Refining a nanobody against a bacterial plasmid stabilization protein

The target is a bacterial plasmid stabilization protein with this sequence: MGAYEVGFGSAAVEKNFAKELSRLDRCALLRIKEAIASLGDEPRPKGKKMKALRPPIRVFAFLAQYRIRVGDYRILYDVDDEHRRVVLLALRRRSEKTYR

The starting binder is a nanobody of 124 residues: QLQLVESGGGLVQAGGSLRLSCTASGRISNMGWFRQGPGKEREFVASIRGFDGSTYYADSVKGRFTISRDNAKNTLYLQMNSLKSEDTAVYYCAKDQFPSLSVEMDPGSDDLVWGKGTRVTVSS

Structure prediction before any mutation:
Amino acid sequence: MGAYEVGFGSAAVEKNFAKELSRLDRCALLRIKEAIASLGDEPRPKGKKMKALRPPIRVFAFLAQYRIRVGDYRILYDVDDEHRRVVLLALRRRSEKTYR
Amino acid sequence: QLQLVESGGGLVQAGGSLRLSCTASGRISNMGWFRQGPGKEREFVASIRGFDGSTYYADSVKGRFTISRDNAKNTLYLQMNSLKSEDTAVYYCAKDQFPSLSVEMDPGSDDLVWGKGTRVTVSS
């Protein structure tokens, strides 16, 4: 009853997100799929993997208010509580680690 | 365990209409209909996305079939009009256990939960 629908706000965002998914190996893809499904059950998970972005990050014409970490990747998203939707915006790889 | 139960199949004359239902034991989201004709592989018929309600149809059924859902009843529907002998098949509903980002559902996906099927026979 309280679950959120997960998806995209525009065709352009969906197309770009799908392109990034197609670049993942099988293991990473499964972990990303599980994380996406979990957002539908709890869009603002507790813990250190989730952050509210300040300032929000621009993705096309949208602003990502949140991100979660999944291994070497981050999922940028917004939450529409009025319509009970999780709006996926971007899948990005973490920057190369800084040495000393 | 999510369970899907189809109903509404039967014998119908060519040109006729039939409405299939699929009742889920839990919340529905990304849902679809597939069919398997005699001696054929299971093929995609139609899908509906949970996020925005957008629908997609196989070319062979466009304009004749309409997918819809009633979230309050956890029920998926397939309205089949202008039925042809080629539409004779066992019809299956399916739910994507994880959010699907694909326009067309892949019958080979490990993420799908299947119903038991309901038989539709179209006679001349």
């Amino acid at each position: 009853m309280g679950a959120y629908e997960v998806g995209f706000g525009s065709a352009a965002v969906e197309k770009n997100f799908a392109k990034e998914l197609s670049r993942l190996d099988r293991c990473a893809l499964l972990r990303i799929k599980e994380a996406i499904a979990s957002l539908g059950d709890e869009p603002r998970p507790k813990g250190k993997k989730m952050k509210a972005l300040r300032p929000p990050i621009r993705v096309f014409a949208f602003l990502a208010q949140y991100r979660i970490r999944v291994g070497d990747y981050r999922i940028l998203y917004d939450v529409d509580d009025e319509h009970r939707r999780v709006v996926l915006l971007a899948l990005r790889r973490r920057s190369e680690k800084t040495y000393r | 365990q999510l369970q899907l139960v189809e109903s509404g199949g039967g014998l119908v004359q060519a040109g006729g209409s039939l409405r299939l239902s699929c009742t889920a034991s839990g919340r529905i989201s990304n849902m679809g209909w597939f069919r398997q004709g005699p001696g054929k592989e299971r093929e995609f018929v139609a899908s509906i996305r949970g996020f925005d309600g957008s629908t997609y149809y196989a070319d062979s059924v466009k304009g004749r079939f309409t997918i819809s859902r009633d979230n309050a009843k956890n029920t998926l529907y397939l309205q089949m009009n202008s039925l042809k002998s080629e539409d004779t098949a066992v019809y299956y509903c399916a739910k994507d256990q994880f959010p699907s980002l694909s326009v067309e559902m892949d019958p080979g996906s490990d993420d799908l939960v299947w119903g038991k099927g309901t038989r539709v026979t179209v006679s001349s």

The site combines strands of the target, around Glu5 to Gly7 and Arg85 to Leu88, with the loop from Phe8 to Ser10 and neighboring helices. At the start, binder Phe51 lies across the strands and forms a backbone hydrogen bond with target Arg85. Binder Phe98, Pro99 and Leu101 cover target Lys33, Val6, Ile36 and Phe8, while binder Asp111 forms a salt bridge with that same lysine.

Residues are numbered sequentially along each chain, without an antibody numbering scheme. All structures and binding changes here are computed rather than measured. Each round mutates the running best, which is initially the starting nanobody.

Round 1 changes Ser100 to His and Leu101 to Tyr, and the variant shows a predicted gain in affinity. Binder Leu101 touches only target Phe8, whereas the tyrosine lies along Phe8, Gly9, Ser10, Ala11 and Glu14, with a backbone hydrogen bond to Glu14. Binder His100 just grazes that glutamate, where the serine has no lasting contact. A broad ring plausibly covers this loop better, although this round cannot divide the credit. Both mutations carry forward.

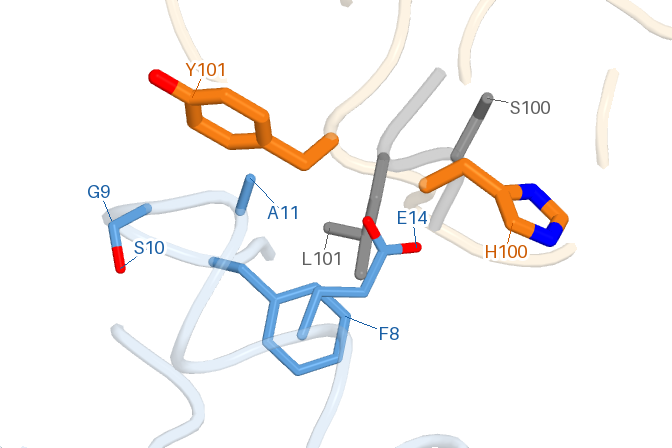
Ser100 to His and Leu101 to Tyr, with the old binder laid onto the new pose, old side chains in gray, new ones in orange, and target Phe8 to Ala11 and Glu14 in blue. Here and below, any dashes link polar atoms that lie close in one sampled model; the text counts only contacts that most of the models share.

Round 2 changes Asp110 to Glu, which, per the model, probably does not alter affinity. The aspartate makes no regular contact, while the longer glutamate reaches target Arg26 and forms a salt bridge. Such a pair may gain little more than it pays in lost hydration and mobility. The running best keeps Asp110.

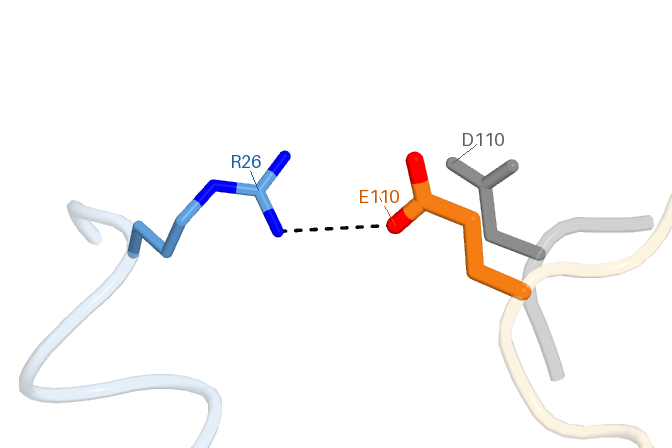
Binder Asp110 to Glu beside target Arg26.

Round 3 changes Asp111 to Lys, and the complex is predicted to weaken greatly as a result. The aspartate pairs with target Lys33, but the variant cannot be placed reliably on the target. Putting a positive charge opposite another is a likely cause. Asp111 stays.

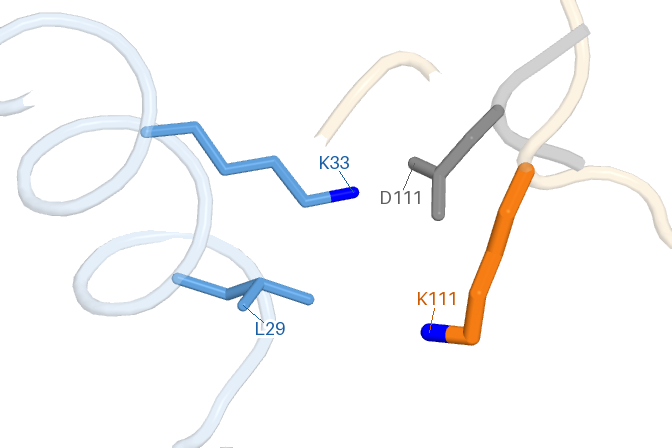
Binder Asp111 to Lys with target Leu29 and Lys33.

Round 4 changes Phe51 to Pro and Asp52 to Glu. Versus the running best, this variant is expected to be much the weaker binder. Binder Phe51 rests on target Val6, Gly7, Phe8, Arg85 and Val87, and binder Asp52 brushes Arg85, whereas the variant has no dependable binding mode. Proline lacks both the aromatic surface and a backbone amide hydrogen, so it may suit these strands poorly. Neither mutation is kept.

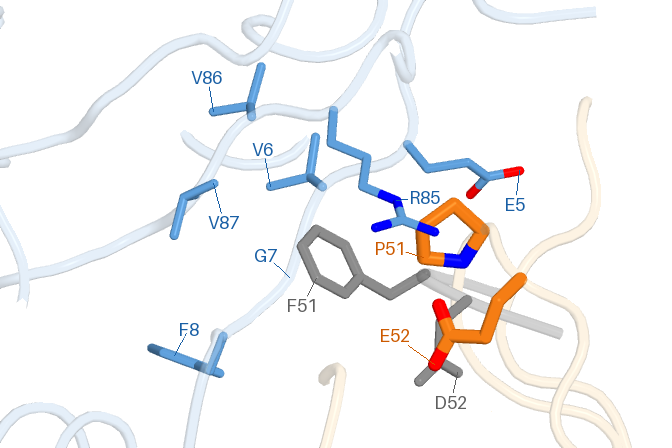
Phe51 to Pro and Asp52 to Glu, laid onto the earlier pose beside target Glu5 to Phe8 and Arg85 to Val87.

Round 5 combines Gly50 to Tyr with Phe51 to Ile, and the result is a large predicted loss in affinity. Binder Gly50 lies just within reach of target Glu5, but the variant's placement is too uncertain to assign new contacts. Isoleucine is hydrophobic, yet its branched shape may be a poor substitute for a flat ring against the target's valines. Both mutations are dropped.

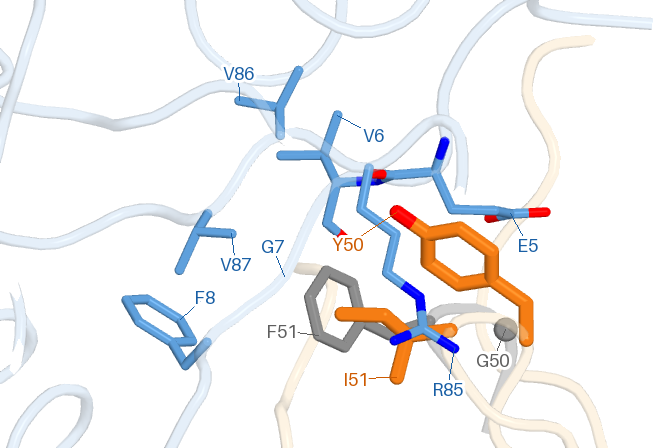
Gly50 to Tyr and Phe51 to Ile, laid onto the earlier pose near target Glu5, Val6, Arg85 and Val87.

Round 6 changes Phe51 to Lys and Phe98 to Val, which, per the model, probably lowers affinity sharply. Binder Phe51 covers the strands and Phe98 sits against target Phe8, Leu21 and Lys33. Without them, no convincing complex emerges. One mutation brings charge to a largely nonpolar patch and the other shrinks a packing surface, so either could be costly. Both phenylalanines stay.

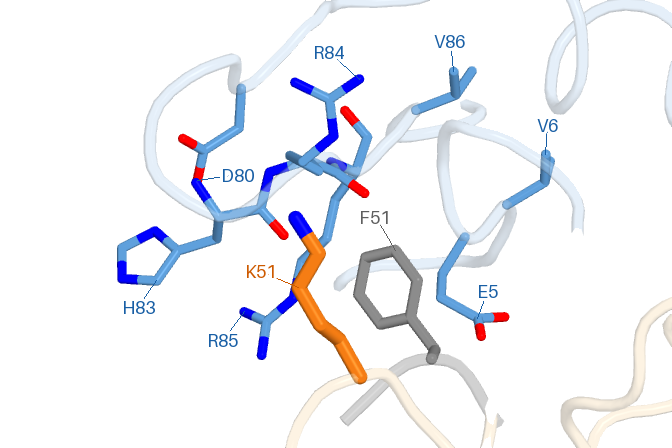
Phe51 to Lys, laid onto the earlier pose with target Glu5, Val6, Asp80 and His83 to Val86.

Round 7 changes Gly50 to Arg and Phe51 to Met. Owing to the pair, the modelled complex weakens greatly, and its geometry is again uncertain. Flexible methionine may fail to reproduce the ring's fit against target Val6 and Val87. The variant is dropped, and although these losses point toward Phe51, each of its replacements comes with a second mutation.

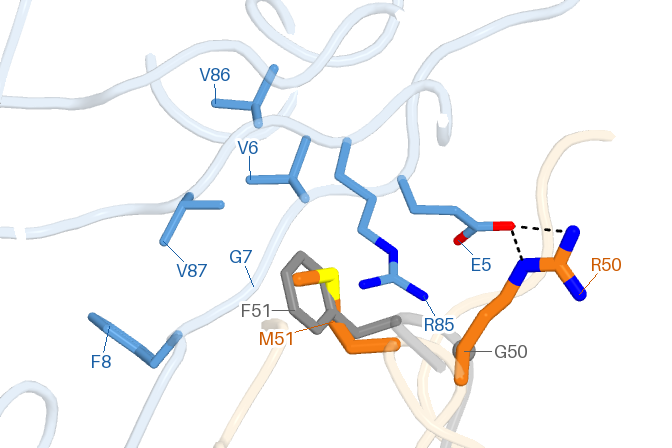
Gly50 to Arg and Phe51 to Met facing target Glu5 to Phe8 and Arg85 to Val87.

Round 8 changes Gly50 to His alone, and the variant is predicted to bind far more weakly than the running best. The histidine presses against target Glu5, which glycine scarcely reaches, so the contacts do not explain the loss. Gly50 stays. Since position 50 can do harm by itself, rounds 5 and 7 cannot be blamed solely on position 51.

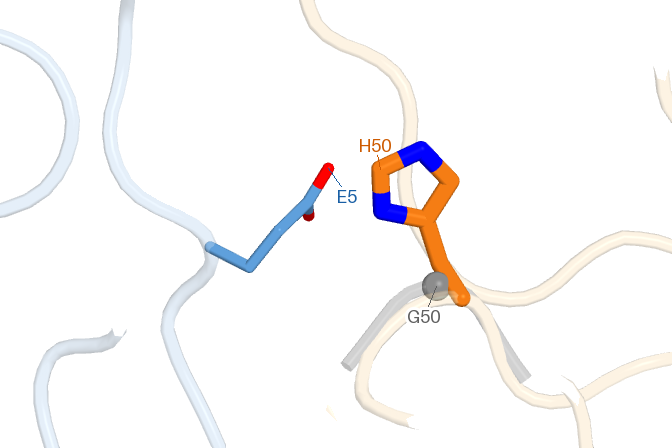
Binder Gly50 to His next to target Glu5.

Round 9 changes Ser29 to Tyr, and the variant shows a large predicted gain in affinity. In the running best the serine has no consistent partner, while the tyrosine lightly touches target Val6, Ile36 and Ala37. Binder Pro99 meanwhile loses its contact with Ile36. The ring may help shelter this hydrophobic patch, though such light contacts hardly account for the size of the gain. Tyr29 carries forward.

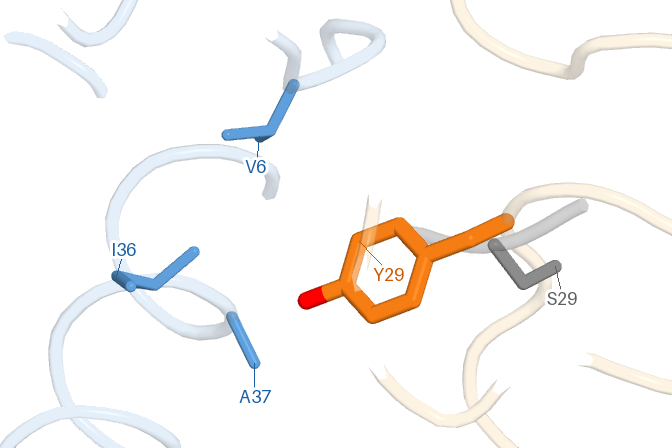
Binder Ser29 to Tyr with target Val6, Ile36 and Ala37.

Round 10 changes Ile28 to Lys and Asp96 to Asn, which, per the model, probably boosts affinity. Binder Ile28 skims target Glu5, Asp96 has no regular contact, and neither new residue holds the target. Elsewhere, binder Phe98 gains target Ile36 and binder Pro99 gains target Phe8, while binder Phe51 leaves target Glu5 and binder Asp111 loses its salt bridge. The benefit may be indirect, through loop shape or overall charge. Both mutations join the running best.

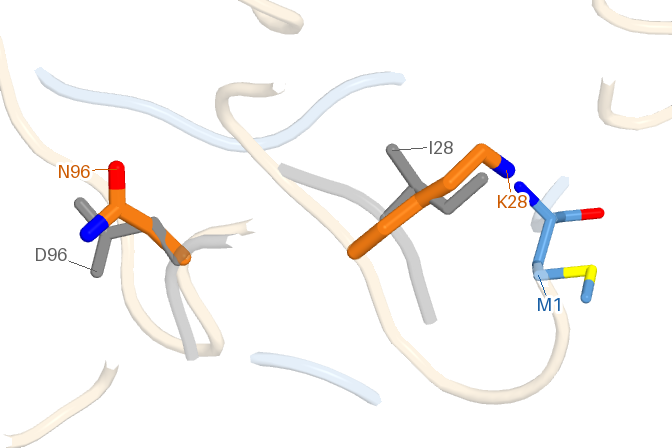
Binder Ile28 to Lys and Asp96 to Asn, with target Met1.

Round 11 changes His100 to Arg, and the complex is predicted to hold about as before. Both side chains only graze target Glu14, so the added positive charge finds no salt bridge with this nearby acid. His100 stays.

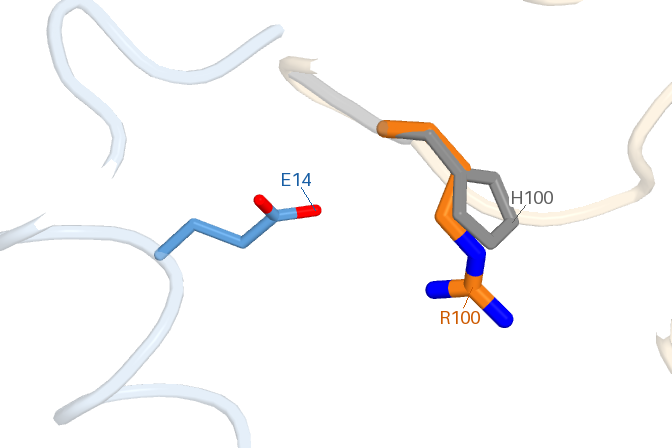
Binder His100 to Arg near target Glu14.

Round 12 changes Arg27 to Thr and Tyr29 to His. Versus the running best, the variant is expected to be a far weaker binder. Binder Arg27 lies against target Ala37 and forms a salt bridge with Asp41, and the short, neutral threonine does neither. Binder His29 keeps only a faint touch on target Val6. New contacts elsewhere, including a hydrogen bond from binder His100 to target Glu14, apparently cannot replace the lost hold on the helix. Both mutations are dropped.

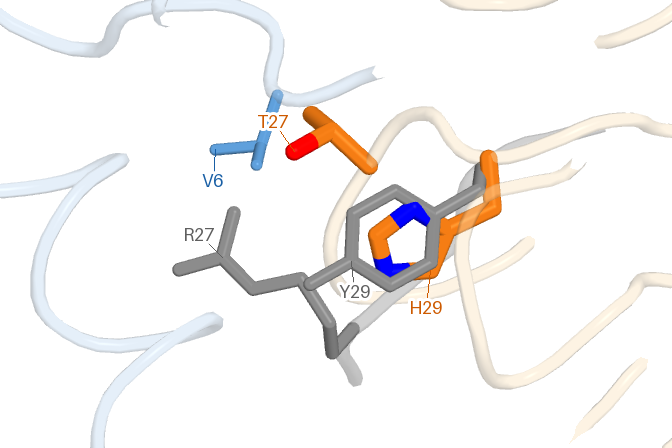
Arg27 to Thr and Tyr29 to His near target Val6, with the old binder laid onto the new pose.

Round 13 pairs Gly50 to Tyr with His100 to Lys, and the variant shows essentially no change in predicted affinity. The tyrosine settles against target Glu5 more fully than glycine, and the lysine, like histidine, merely brushes target Glu14. Small shifts elsewhere include binder Phe98 reaching target Phe17. A large residue evidently fits at position 50 in this setting, so bulk alone does not explain round 8. The running best is unchanged.

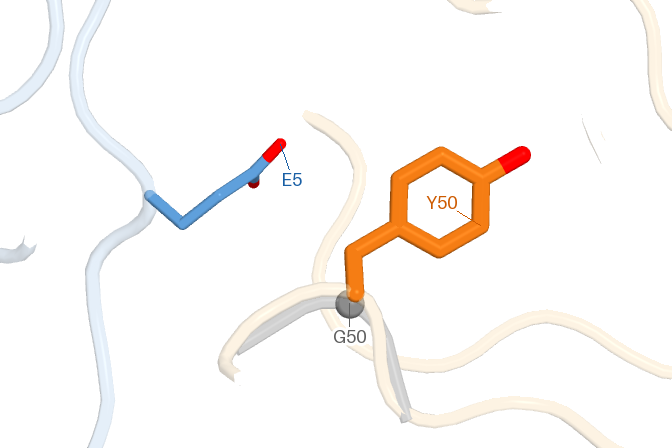
Binder Gly50 to Tyr beside target Glu5.

Round 14 changes Asp52 to Gly, which, per the model, probably lowers affinity a great deal. The aspartate's light touch on target Arg85 gives way to a backbone hydrogen bond with target Glu5. Neighboring binder Phe51 gains packing with target Glu5, Phe8 and Val86 but loses its backbone hydrogen bond to Arg85. The aspartate may hold the loop in a shape that flexible glycine cannot, and its charge may complement the arginine. Asp52 stays.

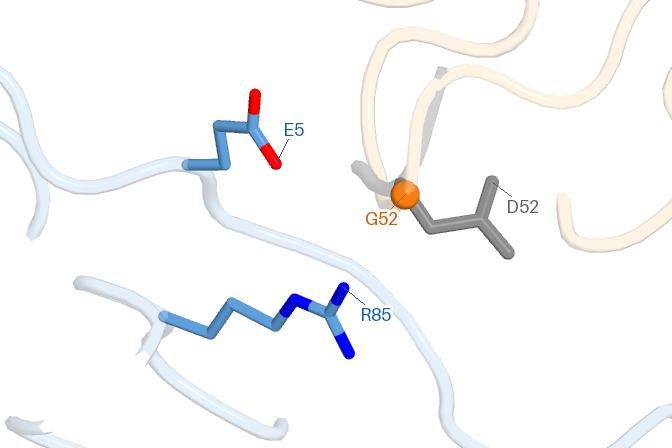
Binder Asp52 to Gly with target Glu5 and Arg85.

Round 15 changes Tyr101 to Leu, and owing to this reversal the modelled complex weakens. Leucine keeps the contacts with target Ser10, Ala11 and Glu14, including the backbone hydrogen bond, but touches Phe8 in place of Gly9. This isolates a benefit of the tyrosine side chain, plausibly its flat ring lying close against the target's glycine. Tyr101 stays.

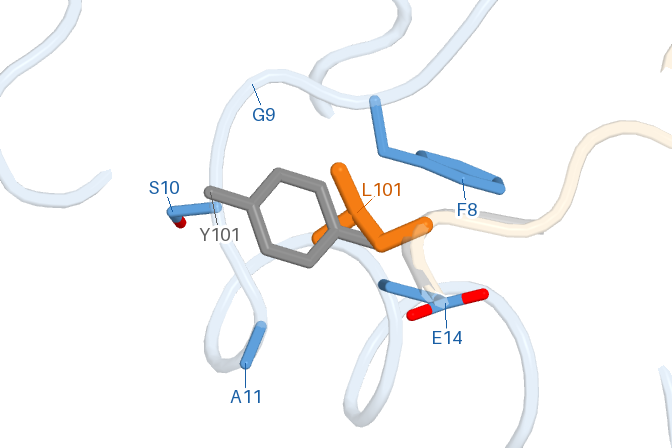
Binder Tyr101 to Leu along target Phe8 to Ala11 and Glu14.

Round 16 combines Asn30 to Ser with Tyr101 to Leu, and the variant is predicted to be a much weaker binder than the running best. The leucine behaves as in round 15, and neither residue at binder position 30 engages the target steadily. Binder Asp111 even regains its salt bridge to target Lys33. The contacts do not explain the deeper loss, which suggests that Asn30 supports the binder's own structure. Neither mutation is kept.

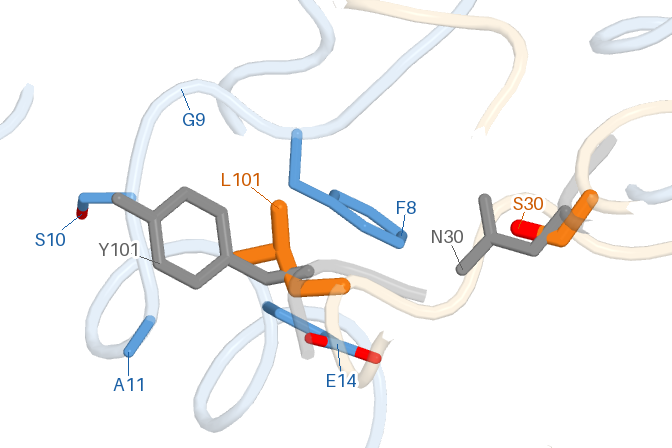
Asn30 to Ser and Tyr101 to Leu, with target Phe8 to Ala11 and Glu14.

Round 17 changes Lys28 to Leu and Asp52 to Leu, giving a large predicted loss in affinity. Binder Lys28 has no stable partner and Asp52 sits at the edge of target Arg85, but the variant cannot be positioned with confidence. Round 14 makes removal of the aspartate a reasonable suspect, though position 28 may contribute. The variant is dropped.

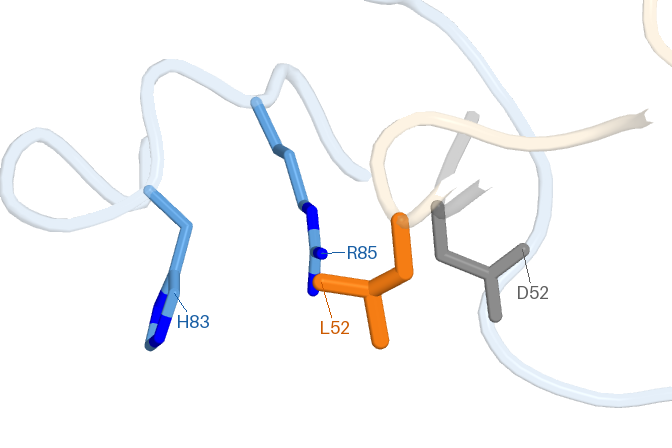
Asp52 to Leu, laid onto the earlier pose near target His83 and Arg85.

Round 18 changes Lys28 to Leu and His100 to Gly, which, per the model, probably lowers affinity. Leucine picks up a slight contact with target Glu5, and glycine grazes target Phe8 as well as Glu14. Binder Phe51 and Pro99 gain packing, so the contacts offer no clear cause. A looser loop or the lost positive charge could be responsible. Neither mutation is kept.

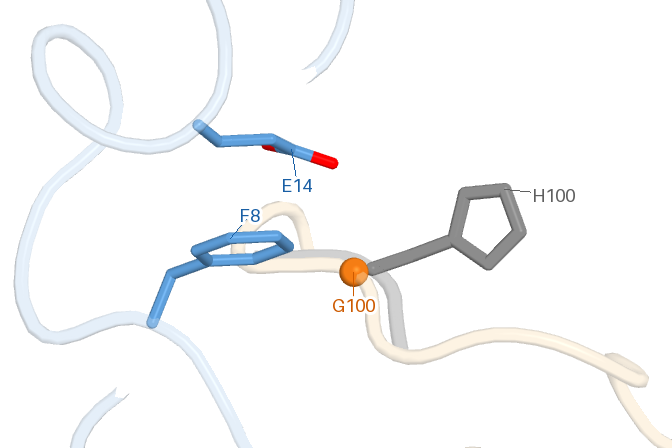
Binder His100 to Gly with target Phe8 and Glu14.

The best design overall comes from round 10 and carries Ile28 to Lys, Ser29 to Tyr, Asp96 to Asn, Ser100 to His and Leu101 to Tyr. Its interface is modelled with confidence, and it is predicted to bind far better than the start.

Its sequence is: QLQLVESGGGLVQAGGSLRLSCTASGRKYNMGWFRQGPGKEREFVASIRGFDGSTYYADSVKGRFTISRDNAKNTLYLQMNSLKSEDTAVYYCAKNQFPHYSVEMDPGSDDLVWGKGTRVTVSS

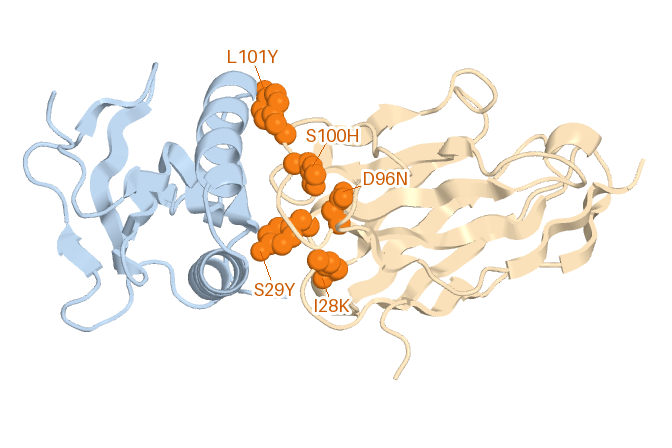
The whole final complex, with the target in pale blue, the binder in pale orange and side chains that differ from the start as orange spheres.

For this target, the predictions favor aromatic side chains spread across the site. Binder Phe51 covers the strands at target Val6, Gly7 and Val87, with a backbone hydrogen bond to Arg85. Binder Phe98 meets target Phe8, Leu21, Lys33 and Ile36, with binder Pro99 alongside, and binder Tyr101 follows target Gly9 to Ala11 and Glu14. Tyrosine is also strongly favored over serine at binder position 29. Around these, binder Arg27 and Arg69 supply positive partners for target Asp41 and Glu5.

The predictions also favor keeping binder residues with little direct contact, namely Asn30, Asp52 and the pairing of Lys28 with Asn96. Position 100 accepts histidine or arginine, while no replacement tried improves on Gly50. The changes to avoid are trading away the aromatic rings, shortening Arg27 together with Tyr29, and placing histidine at position 50 or lysine at position 111.